The starting design was a 120-residue nanobody, modelled against a mostly helical patch of a bacterial 3-beta hydroxysteroid dehydrogenase.

Target: MGRLDNKVAVVSGGANGIGRAVCSRFVEEGAKVIIADVKEETGNEFVSEIGGAASFYKLDVRNKEEWAQLAAHTFALHGKFDILVNNAGILSTTNRQSIEHVDIDQWRAVQSVNVEGVFLGCQTAVLSMKEAGGSIINMSSVAGLIASPGIVAYGASKGAVRQLTKSVAVDCARKGYKIRCNSIHPGYIETELGRDSMNLGGGDPEENYRSRIALTPMGEAGAPTDIANAALFLASSEAKHVTGAELVVDGGLTAV

Starting nanobody: QVQLQESGGGLVQAGGSLRLSCAASGSDFRIEGFGWYRQAPGKEREFVAGIDDNGIIGYADSVKGRFTISRDNDTVYLQMNSLKPEDTAVYYCAAVALDRSGGITPSVYWGQGTQVTVSS

The two are predicted to dock like this:
């Protein structure tokens, strides 16, 4: 029997990267999974790969109506809504993001996806889960814990997600809702977003990688499956007393 | 407000078939999907099958391959084949709609239920 048997999970940004690994890991553990993403072609290909326990739903996380429709769809298709992973996020739409250079349109684009998208997801999840309970997992970053001066819009957004997680957790607990809410804080993970963040300033990609990994005590980037395993724990009944927590998965980066 | 009326229940021998139907009515609502649930004596209500507005279908593992959900406008059906004594329950039709009177939330509206009894 799997650790998520009979659970129904929604994973935003689930078509690739960390979200894809989370979807796969949850299916392996017995969940029904809705892969929620704007990338319809990629998402449908992924459903074909992992089979009948997964389905795709087109979701722009910035759209309140689409969140409500997704929740209704989840209830109609599976009869419940147990787990939300707020994983959708963007690093940048264009150039360098140091405080001197980030423009207001780039700033707003990042916040609308990374902060407002998580806010709408949390609101939808609480409204859907307040009777039966559930688990909300918000993808933050080490950039929400420590300084990232080359990506100030992204870092600010992940700090906001960190704080929002605690507020949702405490509010649900005090109201007697059986809803837990936790954040995961990845370090350098081998994904397109991770590689993009390393190379924003230009230069040799291999040297950029080595210099960033040199800061990680374990000496290598994490894999998407490392984050998926953290999400699995937080989604499972093994984490029944874990709420408002920050689960750092960074190879020791922020411990020093 | 959604009003739901089930029909088609009854007594049947093991291995037999029944077809349940459920008609939905109500003013000024938008139904995102329909489902069938059941509740056996002494047990909690459990999901059986569902169909969304786009025709996407989900089944509980215990009925997959034996039950078929379908929809024609505001009527939803459950064809139940190869019935077993453990399928004995009160079957409820459900409609999932968005409640827009406050925050937008999914709500499940329930019918009165229809008894299905499968004798061994």
């Amino acid at each position: 029997m799997g650790r998520l048997d009979n659970k129904v999970a929604v994973v935003s940004g689930g078509a690739n990267g960390i979200g894809r690994a989370v979807c796969s890991r949850f299916v392996e553990e017995g969940a029904k999974v809705i892969i929620a993403d704007v990338k319809e072609e990629t998402g449908n290909e992924f459903v074909s790969e992992i089979g009948g326990a997964a389905s795709f739903y087109k979701l722009d996380v910035r759209n309140k109506e689409e969140w409500a429709q997704l929740a209704a769809h989840t209830f109609a298709l599976h009869g419940k809504f147990d787990i939300l992973v707020n994983n959708a996020g963007i690093l940048s739409t264009t150039n360098r993001q140091s405080i001197e250079h980030v423009d207001i349109d780039q700033w707003r684009a990042v916040q609308s996806v990374n902060v407002e998208g998580v806010f709408l997801g949390c609101q939808t999840a609480v409204l859907s889960m307040k009777e039966a309970g559930g688990s909300i997992i918000n993808m933050s970053s080490v950039a929400g814990l420590i300084a990232s001066p080359g990506i100030v819009a992204y870092g600010a957004s992940k700090g906001a997600v960190r704080q929002l997680t605690k507020s949702v957790a405490v509010d649900c607990a005090r109201k007697g809702y059986k809803i837990r809410c936790n954040s995961i804080h990845p370090g350098y993970i081998e994904t397109e977003l991770g590689r993009d963040s390393m190379n924003l300033g230009g230069g040799d990609p291999e040297e950029n990688y080595r210099s960033r990994i040199a800061l990680t005590p374990m000496g290598e980037a994490g894999a998407p499956t490392d984050i998926a395993n953290a999400a699995l724990f937080l989604a499972s009944s093994e984490a029944k007393h874990v709420t408002g927590a920050e689960l750092v998965v960074d190879g020791g980066l922020t411990a020093v | 407000q959604v009003q739901l009326q089930e029909s088609g229940g009854g007594l049947v021998q093991a291995g037999g078939s029944l077809r349940l139907s459920c008609a939905a009515s109500g003013s000024d609502f938008r139904i995102e999907g329909f489902g069938w649930y059941r509740q056996a004596p002494g047990k909690e209500r459990e999901f059986v099958a569902g169909i969304d507005d786009n025709g996407i279908i989900g089944y509980a593992d215990s009925v997959k391959g034996r039950f078929t959900i379908s929809r024609d406008n505001d009527t939803v059906y459950l064809q139940m084949n190869s019935l077993k004594p453990e399928d004995t329950a009160v079957y409820y039709c459900a409609a999932v709609a968005l409640d827009r009177s406050g925050g937008i939330t999914p709500s499940v509206y329930w019918g009165q239920g229809t008894q299905v009894t499968v004798s061994s």

Numbering is sequential along each chain and follows no antibody scheme. The binder's CDR3 laid V96, L98, T105 and P106 across target A68, A71, A72, F75, A76 and L127, and its E32 also met target A72. Binder D52 hydrogen-bonded to target H73, while binder F47 and I56 flanked target L77. All structures and binding outcomes here are predictions drawn from modelled interfaces, with nothing measured.

## Trial 1

The edits were N to R at position 54 in CDR2 and I to L at position 104 in CDR3. N54 had no lasting contact, and I104 grazed target A68 and L127. With both in place, the binder appeared in the model to far outbind the start, and it became the current lead.

R54 lay against target Y57 and hydrogen-bonded to the backbone of target F56, while L104 settled on target K64, Q123 and L127. Binder E32 and D53 replaced D52 in bonding to target H73. Arginine's reach or leucine's different branching could explain the gain.

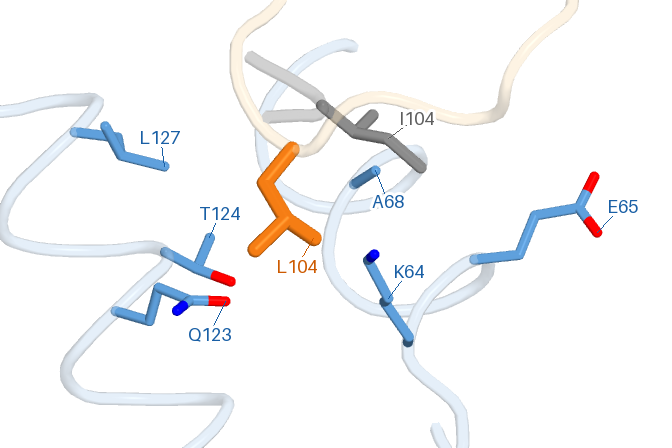
I to L at position 104, with the old side chain gray, the new one orange, and target residues including K64, Q123 and L127 blue. These views use one predicted model apiece and draw its polar contacts as dashes; some don't hold up in repeat predictions, and the text doesn't count them.

## Trial 2

Next came R to F at position 30 and L to S at position 98. R30 brushed target Q69, and L98 covered target A68, Q69 and A72. The predicted effect was that binding got neither stronger nor weaker, so the current lead stayed.

Neither new residue held a contact, but the nanobody shifted and its Y37 bonded to the backbone of target G79, perhaps offsetting the lost packing.

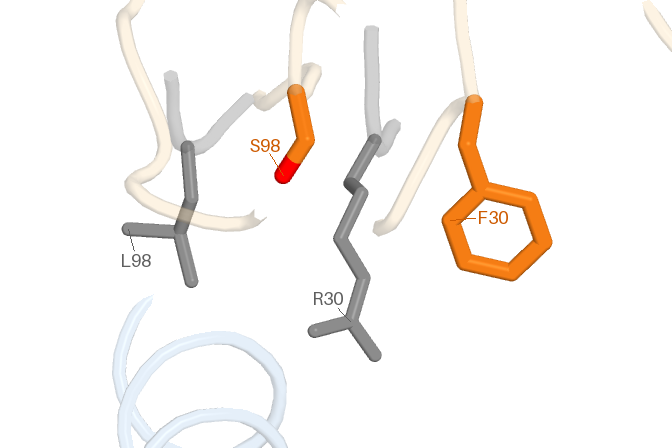
L to S at position 98 and R to F at position 30, with the old binder overlaid on the new pose.

## Trial 3

This trial combined I to T at position 51, G to K at position 58 and L to G at position 98. I51 and G58 skimmed target A76 and L77 respectively, and L98 rested on target A68, Q69 and A72. Predicted engagement of the target waned sharply, and the edits were dropped.

No reliable pose emerged. Glycine removes packing surface and loosens a loop, but any of the edits could have been responsible.

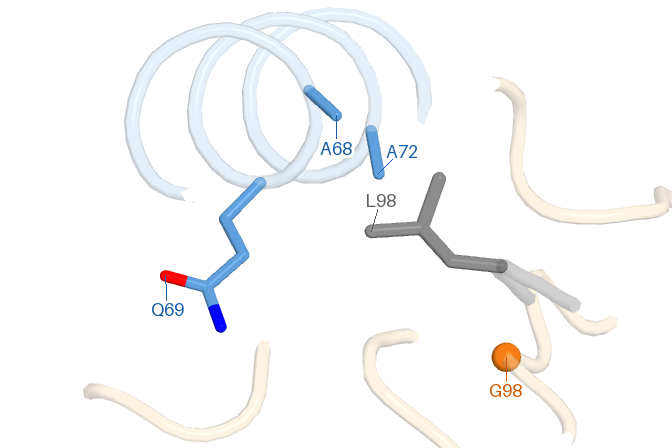
L to G at position 98, overlaid on the earlier pose beside target A68, Q69 and A72.

## Trial 4

CDR3 received V to I at position 96 and L to I at position 98. V96 sat on target A72 and A76, and L98 on target A68, Q69 and A72. The prediction flagged a possible affinity gain, making this the current lead.

I96 kept the same partners, while I98 gave up target A72. Binder R100 formed a salt bridge with target E65, and binder D52 took back the bond to target H73. Alanines leave room on a helix face, which the larger I96 may have filled better, though its effect was not isolated.

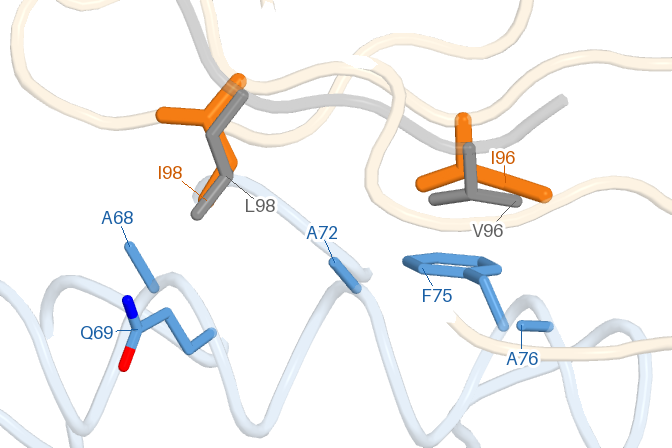
V to I at position 96 and L to I at position 98, near target A68, Q69, A72, F75 and A76.

## Trial 5

The edits were G to K at position 58, I to L at position 98 and L to F at position 104. G58 lightly touched target L77, I98 met target A68 and Q69, and L104 now lay on target K64 and E65. With these in place, the binder was predicted to fall far short of the current lead, which stood.

K58 reached target L77, but L98 kept only target A68 and F104 only target E65. These modest changes did not explain so large a drop.

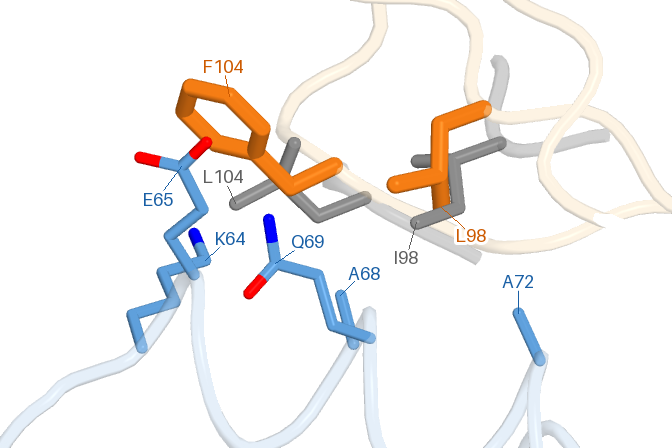
I to L at position 98 and L to F at position 104, near target K64, E65, A68 and Q69.

## Trial 6

This trial paired I to T at position 57 with G to I at position 103. I57 just reached target L77, and G103 just reached target K64. The predicted effect was stronger binding, and the variant became the current lead.

T57 remained peripheral, whereas I103 leaned on target Q123 and binder L104 added target A68. A side chain where glycine had none plausibly widened the interface, although T57 may also have contributed.

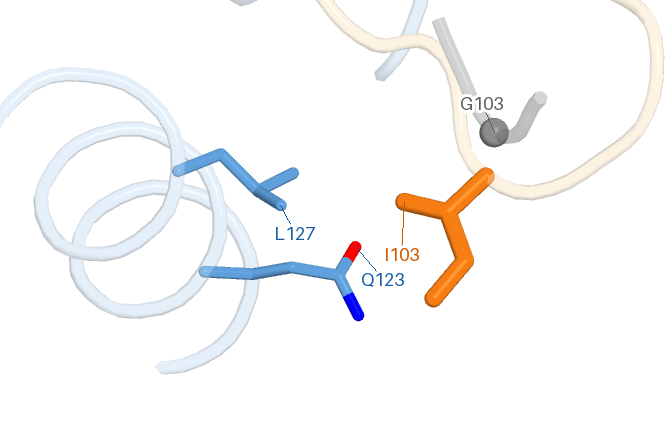
G to I at position 103, beside target Q123 and L127.

## Trial 7

Here the edits were G to E at position 33 and R to K at position 54. G33 grazed target A76, and R54 rested on target Y57. Modelled engagement fell steeply, and neither edit was kept.

The model could not place this variant with confidence. Glutamate may have forced bulk and charge against a nonpolar spot, and lysine lacks arginine's flat group for lying on a ring.

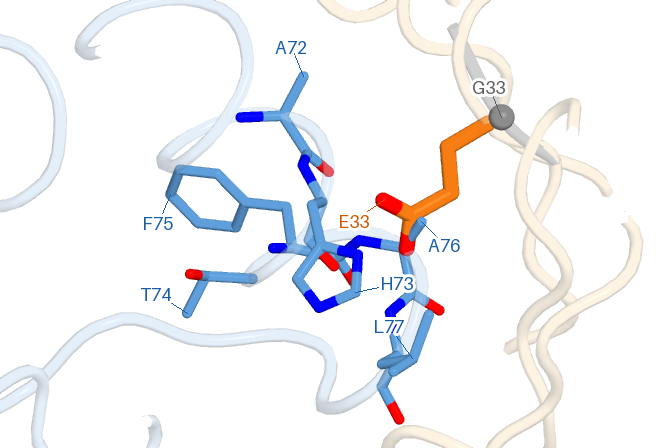
G to E at position 33, overlaid on the earlier pose beside target A72 through L77.

## Trial 8

The edits were T to Y at position 105, P to V at position 106 and V to I at position 108. T105 brushed target L127, P106 sat on target A71, and V108 had no consistent partner. The set was flagged as a possible gain in predicted affinity and became the current lead.

Y105 packed against target L127, V106 spanned target A71, A72 and F75, and both I108 and binder I96 met that same phenylalanine. Fuller burial of this hydrophobic patch probably outweighed binder R54 losing target Y57.

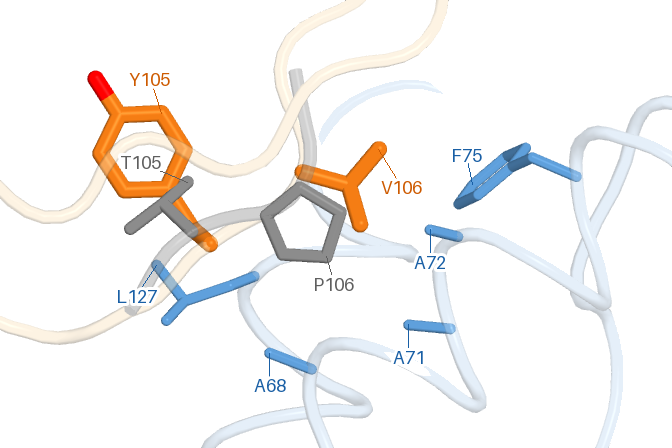
T to Y at position 105 and P to V at position 106, near target A71, A72, F75 and L127.

## Trial 9

CDR2 received G to V at position 50 and G to P at position 58. These glycines lay at the fringe of target A76 and L77 respectively. With both replaced, the binder appeared in the model to greatly underperform the current lead, and it was set aside.

There was no trustworthy pose to inspect. Glycine permits close approach and unusual backbone angles, both of which valine and proline may have prevented.

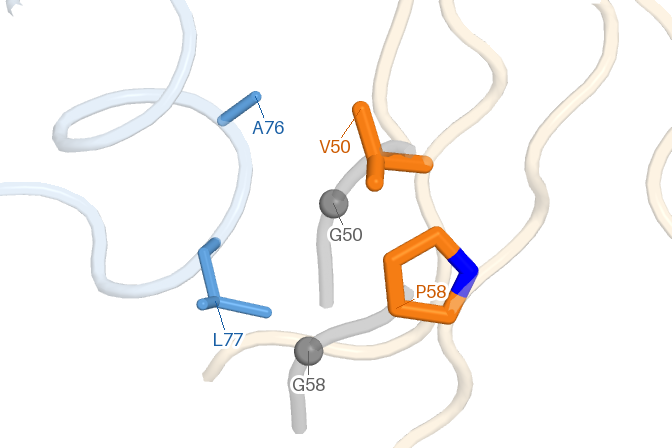
G to V at position 50 and G to P at position 58, beside target A76 and L77.

## Trial 10

Next were G to W at position 50 and I to V at position 51, where both old residues skimmed target A76. The expected effect was much weaker binding, so the current lead remained.

The pose was unresolved. Crowding by tryptophan seemed a likelier cause than trimming one carbon from isoleucine.

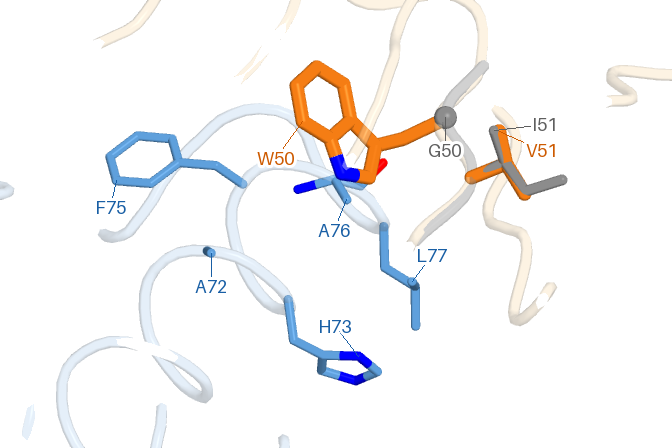
G to W at position 50 and I to V at position 51, overlaid on the earlier pose near target F75, A76 and L77.

## Trial 11

This trial made D to K at position 52, I to V at position 98 and I to S at position 108. D52 bonded to target H73 and touched target L77, I98 covered target A68, Q69 and A72, and I108 met target F75. Computed engagement waned greatly, and nothing was carried forward.

No convincing complex formed. Lysine cannot accept a hydrogen bond as aspartate does, and the smaller side chains offered less nonpolar surface, so several anchors may have gone at once.

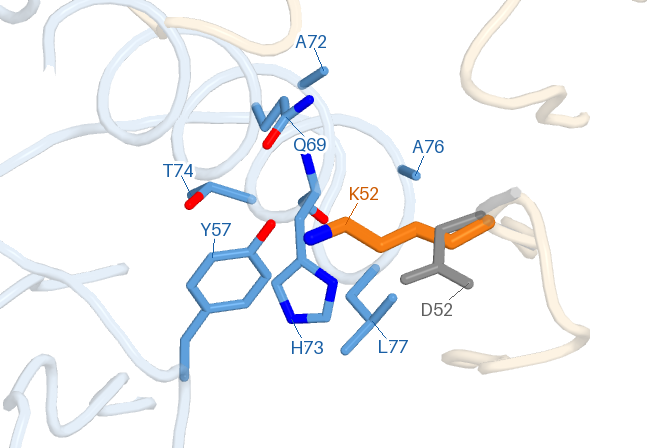
D to K at position 52, overlaid on the earlier pose near target H73, A76 and L77.

## Trial 12

The edits were G to F at position 50, L to Y at position 104 and V to I at position 106. G50 grazed target A76, L104 lay on target K64, E65 and A68, and V106 on target A71, A72 and F75. The prediction flagged a possible large affinity loss, leaving the current lead unchanged.

Placement was too uncertain to show contacts. Every edit added bulk, which may have overfilled the interface.

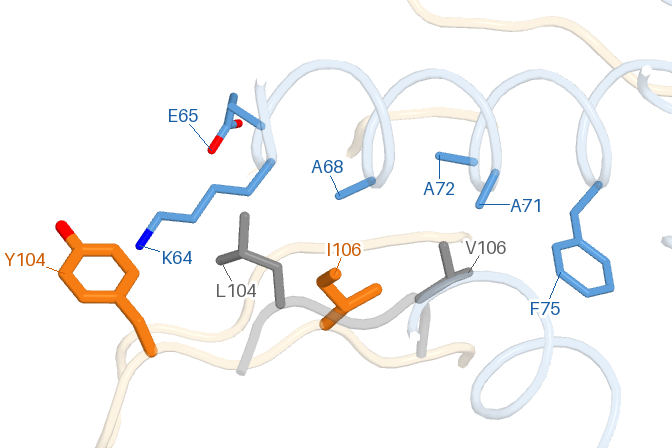
L to Y at position 104 and V to I at position 106, overlaid on the earlier pose near target K64, A68 and F75.

## Trial 13

This pair was G to M at position 50 and I to N at position 103. G50 brushed target A76, and I103 leaned on target Q123. With these in place, the binder was predicted to trail the current lead by far, and both were discarded.

No dependable pose was found. Even flexible methionine may not have fitted, though polar asparagine could also have cost packing.

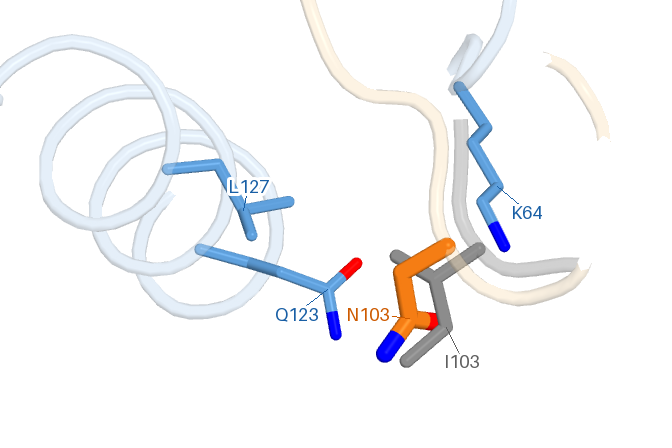
I to N at position 103, near target K64, Q123 and L127.

## Trial 14

The edits were G to H at position 50, which skimmed target A76, and I to V at position 98, which covered target A68, Q69 and A72. The predicted effect was that binding got far weaker, so the current lead held.

Again the model gave no credible pose. Every variant replacing binder G50 had fared this way, suggesting a lack of room there, although each carried other edits.

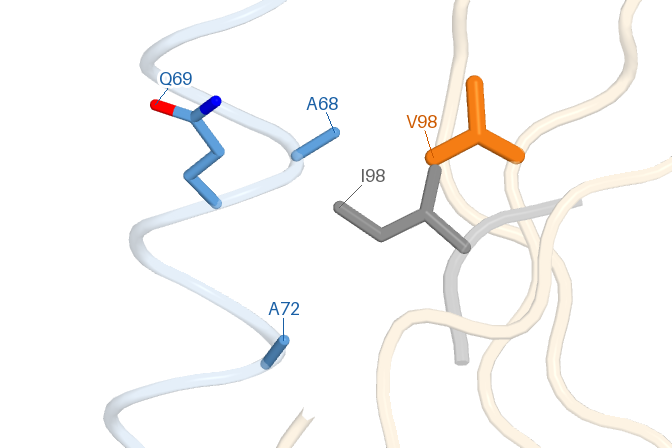
I to V at position 98, beside target A68, Q69 and A72.

## Trial 15

CDR3 received R to Y at position 100 and V to Y at position 106. R100 formed the salt bridge with target E65, and V106 sat on target A71, A72 and F75. Predicted engagement persisted about unchanged, and the edits were not adopted.

Y100 held no contact, and the pose moved. Y106 packed against target A68, A71, T124 and L127, hydrogen-bonding to target S128 and the target T124 backbone. Those gains may have balanced the lost salt bridge and reduced packing on target L77.

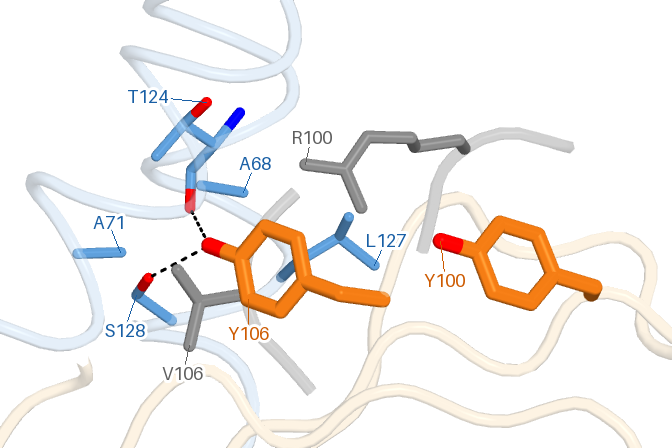
R to Y at position 100 and V to Y at position 106, with the old binder overlaid on the new pose near target T124, L127 and S128.

## The resulting design

The best design came from trial 8, retained the edits of trials 1, 4 and 6, and was predicted to bind far better than the start, with a confidently modelled interface.

Final nanobody: QVQLQESGGGLVQAGGSLRLSCAASGSDFRIEGFGWYRQAPGKEREFVAGIDDRGITGYADSVKGRFTISRDNDTVYLQMNSLKPEDTAVYYCAAIAIDRSGILYVSIYWGQGTQVTVSS

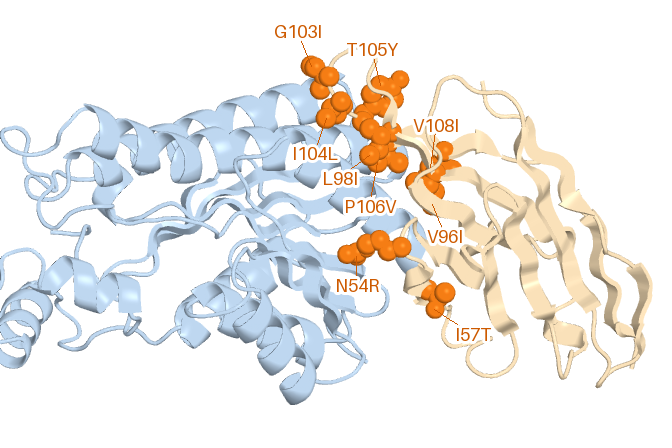
The final complex, with the target pale blue, the binder pale orange, and side chains differing from the start as orange spheres.

The predictions favored a hydrophobic CDR3 spread over the target's alanine-rich helix. Branched aliphatic side chains at binder positions 96, 98, 106 and 108 covered the face from target A68 to A76, especially F75. Binder I103, L104 and aromatic Y105 extended that cover to target Q123, K64 and L127 respectively, while binder F47 and I56 held target L77.

Polar partners lined the rim: binder D52 with target H73, binder R100 with target E65, binder D61 with target K32, and binder Y37 with the target G79 backbone.

Since edits always came in groups, rules for single positions remain inferences. The predictions favored keeping aspartate at binder position 52, leucine over an aromatic at 104, and glycine at 33, 58 and above all 50, avoiding added bulk where the nanobody approached target A76 and L77.